# Mutating a minibinder against Klebsiella IroE

The target is the periplasmic esterase IroE from Klebsiella.

Target sequence: MLIRKFYSAYPPKGRIFIAALVCAFYGINADAKPDMRPLGPNIADRGSAYYHFNVAYFDSLDGERHYKVWTAIPNAAPPAEGYPILYALDGNAVMDRVSDSLLAQLTQKTPPVIVAVGYQTTLPFDQNARAYDYRPTVKENSADSGRDSRKSGGSEAFRQLLQNTIVENVERGMKIDPRRRAIWGHSYGGLFIIDSWLASSRFRIYFSASPSLGRGNASLLDKMAEAKADAFSQKSLYLMEGAVATQRVSSTGAEETRGNVLQTVSLLKKKGVAVNWWPYPGLSHGEMFNASLQSALLKVADGTLRRRPAPAIR

Starting binder sequence: MTLEGVDIIAANWMSAFRSAHFQAREAAERGATRLRVPALIRGRRHTLTATIRPRRERGVYDIEIR

Computed backbone of the complex, before any changes:
Amino acid sequence: MLIRKFYSAYPPKGRIFIAALVCAFYGINADAKPDMRPLGPNIADRGSAYYHFNVAYFDSLDGERHYKVWTAIPNAAPPAEGYPILYALDGNAVMDRVSDSLLAQLTQKTPPVIVAVGYQTTLPFDQNARAYDYRPTVKENSADSGRDSRKSGGSEAFRQLLQNTIVENVERGMKIDPRRRAIWGHSYGGLFIIDSWLASSRFRIYFSASPSLGRGNASLLDKMAEAKADAFSQKSLYLMEGAVATQRVSSTGAEETRGNVLQTVSLLKKKGVAVNWWPYPGLSHGEMFNASLQSALLKVADGTLRRRPAPAIR
Amino acid sequence: MTLEGVDIIAANWMSAFRSAHFQAREAAERGATRLRVPALIRGRRHTLTATIRPRRERGVYDIEIR
Repeated sequence: MLIRKFYSAYPPKGRIFIAALVCAFYGINADAKPDMRPLGPNIADRGSAYYHFNVAYFDSLDGERHYKVWTAIPNAAPPAEGYPILYALDGNAVMDRVSDSLLAQLTQKTPPVIVAVGYQTTLPFDQNARAYDYRPTVKENSADSGRDSRKSGGSEAFRQLLQNTIVENVERGMKIDPRRRAIWGHSYGGLFIIDSWLASSRFRIYFSASPSLGRGNASLLDKMAEAKADAFSQKSLYLMEGAVATQRVSSTGAEETRGNVLQTVSLLKKKGVAVNWWPYPGLSHGEMFNASLQSALLKVADGTLRRRPAPAIR
Repeated sequence: MTLEGVDIIAANWMSAFRSAHFQAREAAERGATRLRVPALIRGRRHTLTATIRPRRERGVYDIEIR
């Protein structure tokens, strides 16, 4: 059989080739960002006194990207309306950061189901796949120097996969409160959260951490500013940023971008759109990953989100 | 040792075998010699079976999927 021959010949050379490819990428582009060493066992492997875990594997529609999705389910029974639920992007890194002490804290409140949407890799991130999935098409010849050369433009397809395939599969057999369905992402994942907030109503609560709103993504801020209260009445957006405690006029691109985001938030609030700014003084871009994830999970567990959202007007 | 694999939802057969292969390599590192993987491939259910044989080189495996 043709399939049997292909896979029989693959294992020894395929592993060596995969390792060499990873090393070549690191050697060429010297990782100035996250630590890309392979991950060890996570909380789903070690087990928890407070949660139990399922795993499922998915493909993109075109078969080019390969996902590993962890579902962490509270041992405690759901509320009468169902569990709150949070979908987290960069699921490999997320699962490395979820501790049993965090799960214990969540259990002291209304523990949410946690869905970590990751990739089929031992690394914390699949940098090529996430750069494609988490971004709309980036304009050719953008003025953003040092910009990522990795392919973009996959965000609509990934949003459909997430909302139509992953949500349906992971929630099957569980009592989930659809009004408390949240989503979180950091950096490029933060862009995806904003892009999804603009386009989708499947999620009600959107946590965007340190979104990569560079000059090449300025149109996303313009689209946000066009949001109207009646069209966005069933959604909330939380923008989470490592911010300096003091206000100042910025001469750097990062500080200018933050000022533009704050102005956009102010305008949206005046219109009655549910957008919130959460500053984290003194935290770096990388430190925001853990801090914002914990804040989102605790916020969802606390039950301070909308209790009876009005019917969506679509 | 025979382990049970994690369900695969795949766009096509090539992706299903790629995902089963990734699971089989993880299972091999845990000492498995066989893995049964349920899969939904273009809306139809299948069971993929991986047979794992370690080679002389450490961390190298022959993996056959059917």

All structures and binding outcomes here come from computational predictions rather than measurements.

## Round 1: S15Q, F17S and E29W

The starting binder has no reliable placement on IroE, so its first-helix residues S15, F17 and E29 have no assignable contacts. How do S15Q, F17S and E29W affect it?

The variant probably underperforms the start, which remains the parent sequence. It too lacks a dependable pose, so contacts cannot explain the drop.

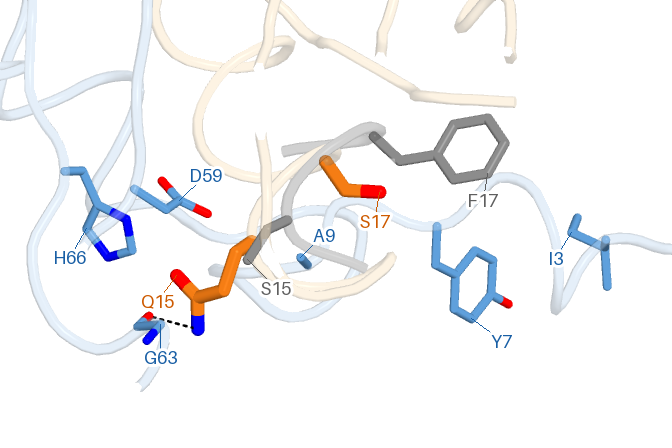
S15Q and F17S near target I3, Y7, D59 and H66, with old side chains gray, new ones orange and target residues blue. These views use one predicted model apiece and draw its polar contacts as dashes; the text follows the consensus of the predictions, so the two can differ.

## Round 2: D7L and A11T

Binder loop residues D7 and A11 likewise have no established partners. Does the binder gain or lose affinity with D7L and A11T?

It gains a great deal of predicted affinity, and both mutations carry forward. L7 forms a backbone-to-backbone hydrogen bond with target Y57. T11 hydrogen-bonds to target D59 through backbone and side chain, and rests against target D59 and L61. Together they may anchor the binder along this IroE strand.

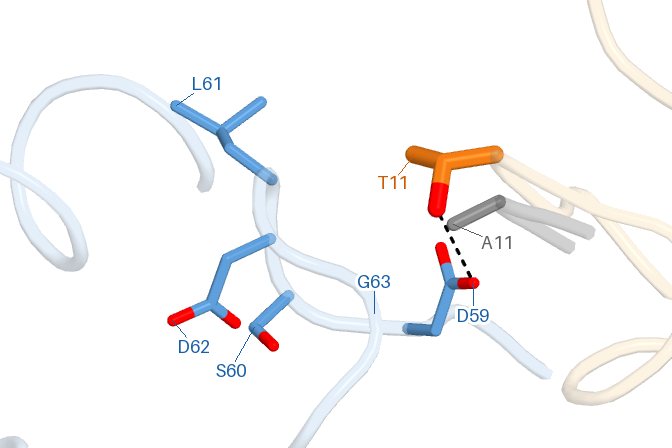
A11T beside target residues D59 through G63.

## Round 3: F22D and R25Y

Binder F22 sits against target Y57, Q120, T121 and T122, while R25, on the same helix, has no lasting contact. Do F22D and R25Y improve affinity?

No, predicted affinity drops sharply, and the binder's placement becomes uncertain. Trading a packed aromatic ring for a small charged group is a plausible cause, though R25Y may contribute.

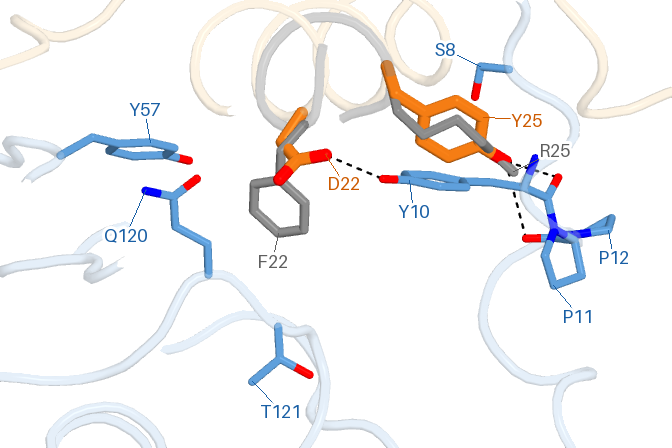
F22D and R25Y with target Y10, Y57, Q120 and T121.

## Round 4: S15E and R25P

Binder S15 hydrogen-bonds to target D59 and H66, while R25 still lacks a regular partner. Is the S15E and R25P variant better, worse or the same?

Far worse in the prediction, with no trustworthy pose. Glutamate may repel target D59, and proline may disrupt the binder's helix.

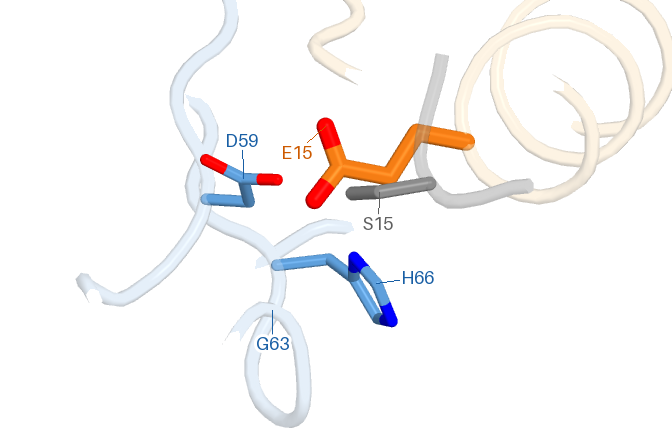
S15E overlaid on the parent's pose, near target D59, G63 and H66.

## Round 5: M14D

M14, in the binder's first helix, has no consistent contact with IroE. What does M14D do?

The variant probably outperforms the parent sequence and replaces it. D14 has no consistent partner either, so direct contacts do not explain the gain, though attraction to target R4 and K5 is conceivable.

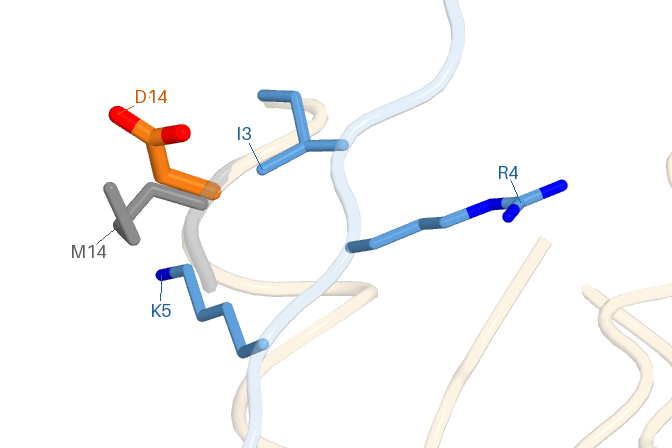
M14D with target I3, R4 and K5.

## Round 6: S19F and I65M

Binder helix residue S19 hydrogen-bonds to target Q120, and strand residue I65 grazes target I3, R4 and K5. Is affinity gained or lost with S19F and I65M?

Predicted affinity falls steeply, and no clear pose remains. Phenylalanine cannot make serine's hydrogen bond and may crowd the site, but its effect is not separated from that of I65M.

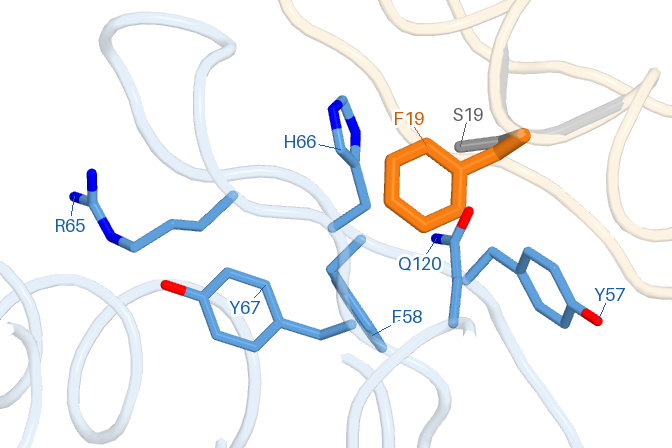
S19F overlaid on the parent's pose, among target Y57, H66 and Q120.

## Round 7: T11S and R18K

Binder T11 bonds to target D59 and touches L61, while helix residue R18 leans on target H66 and hydrogen-bonds to Q120. Do T11S and R18K improve affinity?

Yes, predicted affinity improves, and both are kept. S11 retains the D59 bonds, and K18 retains only the H66 contact. Elsewhere, binder I63 and I65 gain backbone hydrogen bonds with target Y7 and K5, respectively, which may account for the improvement.

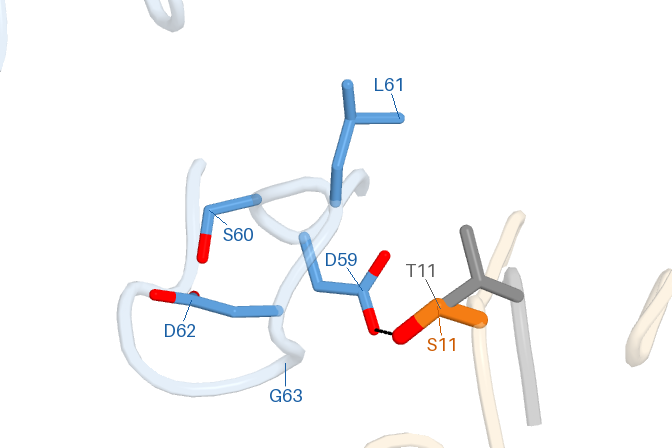
T11S beside target D59, S60 and L61.

## Round 8: I9V and S11L

Binder strand residue I9 pairs with the backbone of target Y57 and D59 and nestles against F58 and N169. Binder S11 bonds to target D59. Are I9V and S11L better, worse or neutral?

Much worse, as modelled. V9 loses its D59 bond, and L11 merely touches target L61. The pose shifts, adding helix contacts near IroE's N-terminus but breaking the backbone bonds of binder I63 and I65. Losing the hold on D59 is a likely cause.

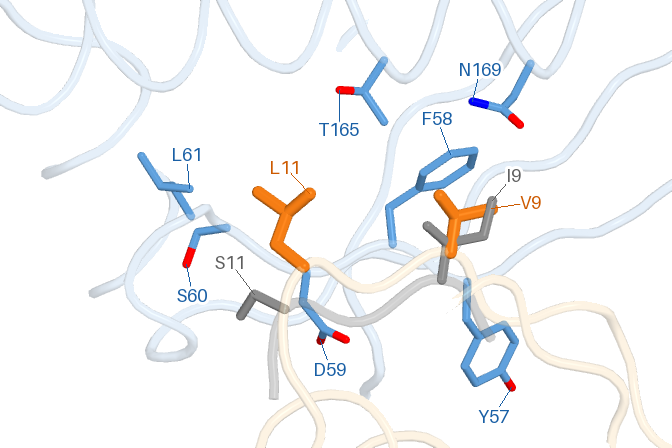
I9V and S11L with target Y57, F58, D59, L61 and N169.

## Round 9: A10K and S11K

Binder strand residue A10 only brushes target D59, the hydrogen-bond partner of S11. How do A10K and S11K affect binding?

The variant probably underperforms the parent sequence. It adopts a different pose, with K11 against target H52 and K10 unengaged. Despite their complementary charge, lysines may be too long to reproduce serine's fit at D59.

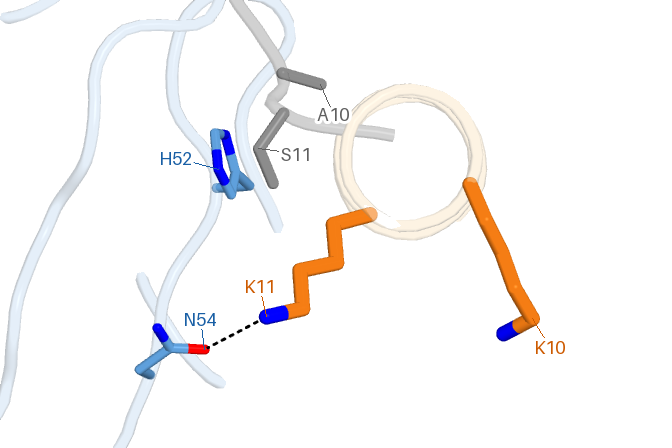
A10K and S11K near target H52 and N54, with the old binder overlaid on the new pose.

## Round 10: I9M, S15T and E64H

Binder I9 lies against target F58 and N169, and S15 bonds to target D59 and H66. E64, in the binder's last strand, forms a salt bridge with target R4 and touches F6. Do I9M, S15T and E64H raise or lower affinity?

They lower predicted affinity greatly, leaving the pose unresolved. Histidine removes the bridge's negative charge, while methionine and threonine may fit poorly. No single mutation can be blamed.

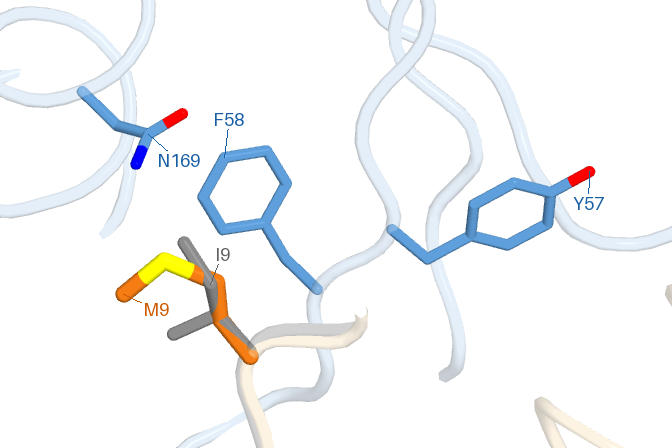
I9M beside target Y57, F58 and N169.

## Round 11: I9R, S11I and R25V

Binder I9 and S11 hold the target's Y57–D59 strand, and R25 now hydrogen-bonds to the backbone of target Y10. Do I9R, S11I and R25V improve affinity?

No, computed affinity drops heavily, and the pose shifts. R9 adds a hydrogen bond to target N169 but approaches the like-charged target R172. I11 loses the side-chain bond to D59, and V25 loses the Y10 bond. Repulsion and lost bonds may both contribute.

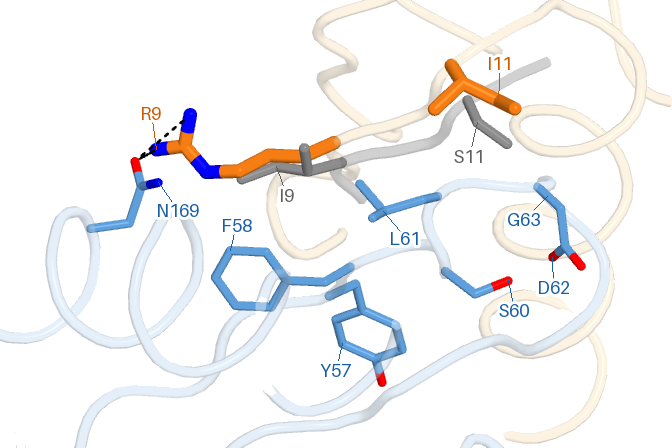
I9R and S11I with target Y57, F58, D62, G63 and N169.

## Round 12: L7P and I65V

Binder L7 pairs with the backbone of target Y57, while I65 pairs with target K5 and touches Y7. Is the L7P and I65V variant better, worse or the same?

About the same by prediction, so the parent sequence stays. P7 keeps the backbone bond, suggesting that leucine's side chain matters little. V65 disengages without an evident net cost.

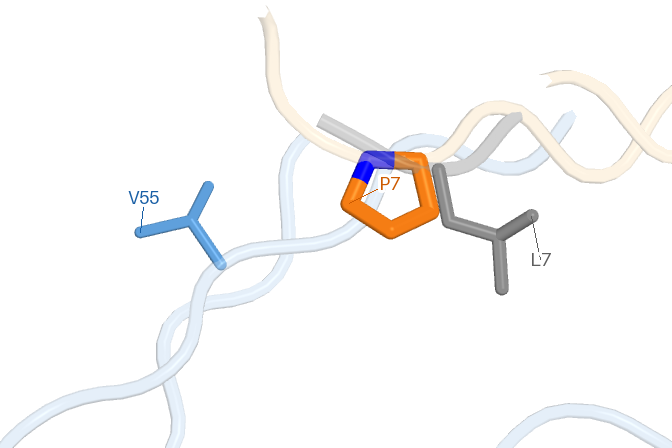
L7P beside target V55.

## Round 13: S11V

Binder S11 bonds to target D59 through both backbone and hydroxyl. What is the effect of S11V?

The variant probably falls short of the parent sequence. V11 touches D59 and keeps the backbone bond, but has no hydroxyl to offer. Binder I63 and I65 also lose their backbone bonds, despite new helix contacts elsewhere. This lone mutation is the clearest suggestion that the hydroxyl matters.

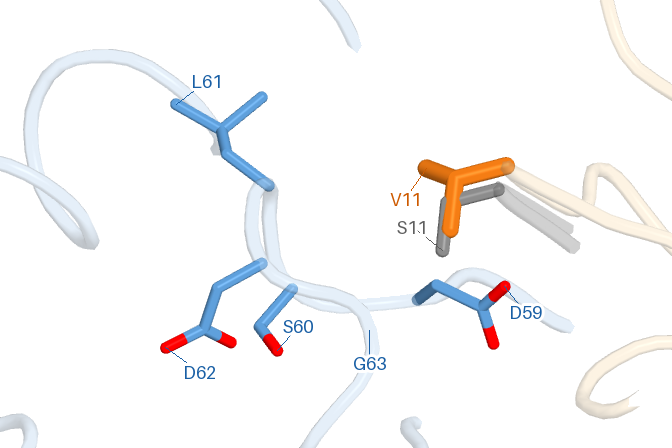
S11V beside target residues D59 through G63.

## Round 14: I8T, R25E and I65S

Binder strand residue I8 rests on target Y57, R25 bonds to target Y10, and I65 meets target K5 and Y7. Does the binder gain or lose affinity with I8T, R25E and I65S?

It loses much of its predicted affinity. Yet T8 still meets Y57, E25 bonds to Y10, and S65 pairs with target R4. Reduced hydrophobic packing, along with binder F22 leaving target T122, may be a partial explanation.

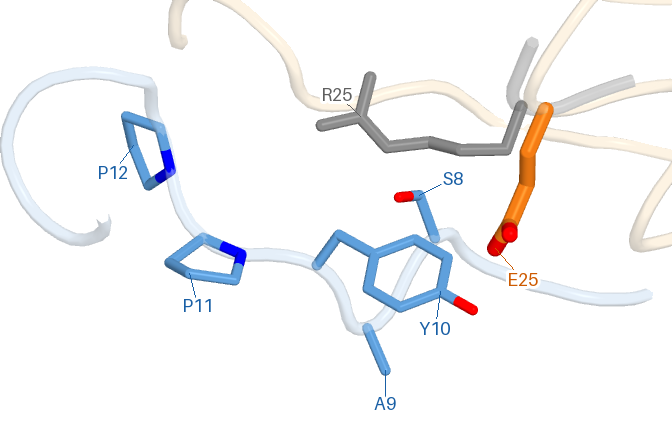
R25E near target residues S8 through P12.

## Round 15: V6D, S11T and W13P

Binder loop residue V6 touches target V55 and Y57, S11 bonds to target D59, and helix residue W13 lies against target I3. Do V6D, S11T and W13P improve affinity?

Yes, modelled affinity improves, and all three carry forward. D6 keeps valine's contacts, P13 has no stable partner, and T11 preserves the D59 bonds while adding packing against D59 and L61. Binder S19 also reaches target Y57, although I9 and I63 each lose backbone bonding. The added packing may help, but no mutation is isolated.

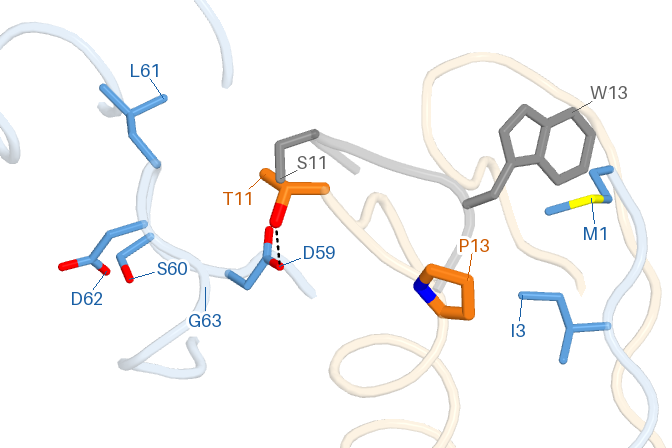
S11T and W13P with target M1, I3, D59 and L61.

## Round 16: H46F

H46, in the binder's fourth strand, touches target L2. Is H46F better, worse or the same?

Predicted binding is about the same, so H46 stays. F46 makes no persistent contact, suggesting that this site is peripheral.

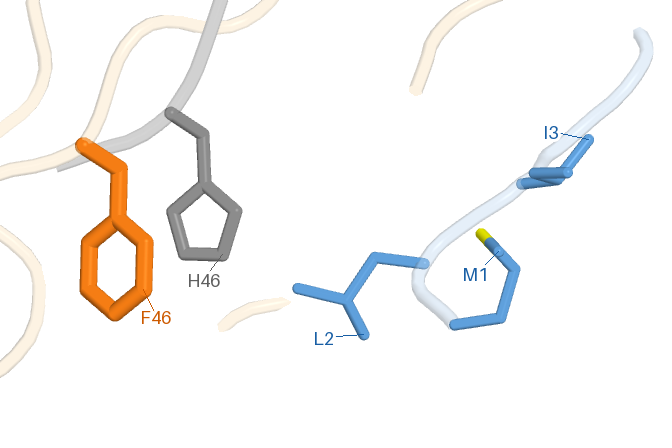
H46F near target M1, L2 and I3.

## What IroE wants from a binder

The best design comes from round 15 and carries V6D, D7L, A11T, W13P, M14D and R18K. It has a confidently modelled interface and is predicted to bind far better than the start.

Final sequence: MTLEGDLIIATNPDSAFKSAHFQAREAAERGATRLRVPALIRGRRHTLTATIRPRRERGVYDIEIR

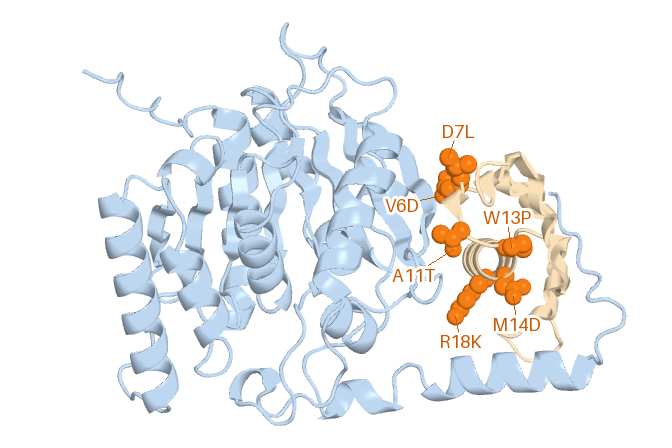
The final complex, with IroE pale blue, the binder pale orange and side chains that differ from the start as orange spheres.

The predictions favor backbone pairing of binder positions 7 and 9 with target Y57, with isoleucines at 8 and 9 covering target Y57, F58 and N169. At position 11, they favor serine or threonine, whose small hydroxyl side chains bond to target D59.

On the binder's helix, they favor serine at 15 for target D59 and H66, serine at 19 for target Q120, and an aromatic ring at 22 against target Y57. Aspartate is preferred to methionine at 14, where it ends up in a salt bridge with target K5. Binder K18 and E26 round out this face, meeting target H66 and K68.

The predictions argue against hydrophobic or long side chains at binder position 11. More tentatively, because these mutations come in combinations, they also argue against replacing I9, enlarging S15 or S19, and putting a charge at position 22.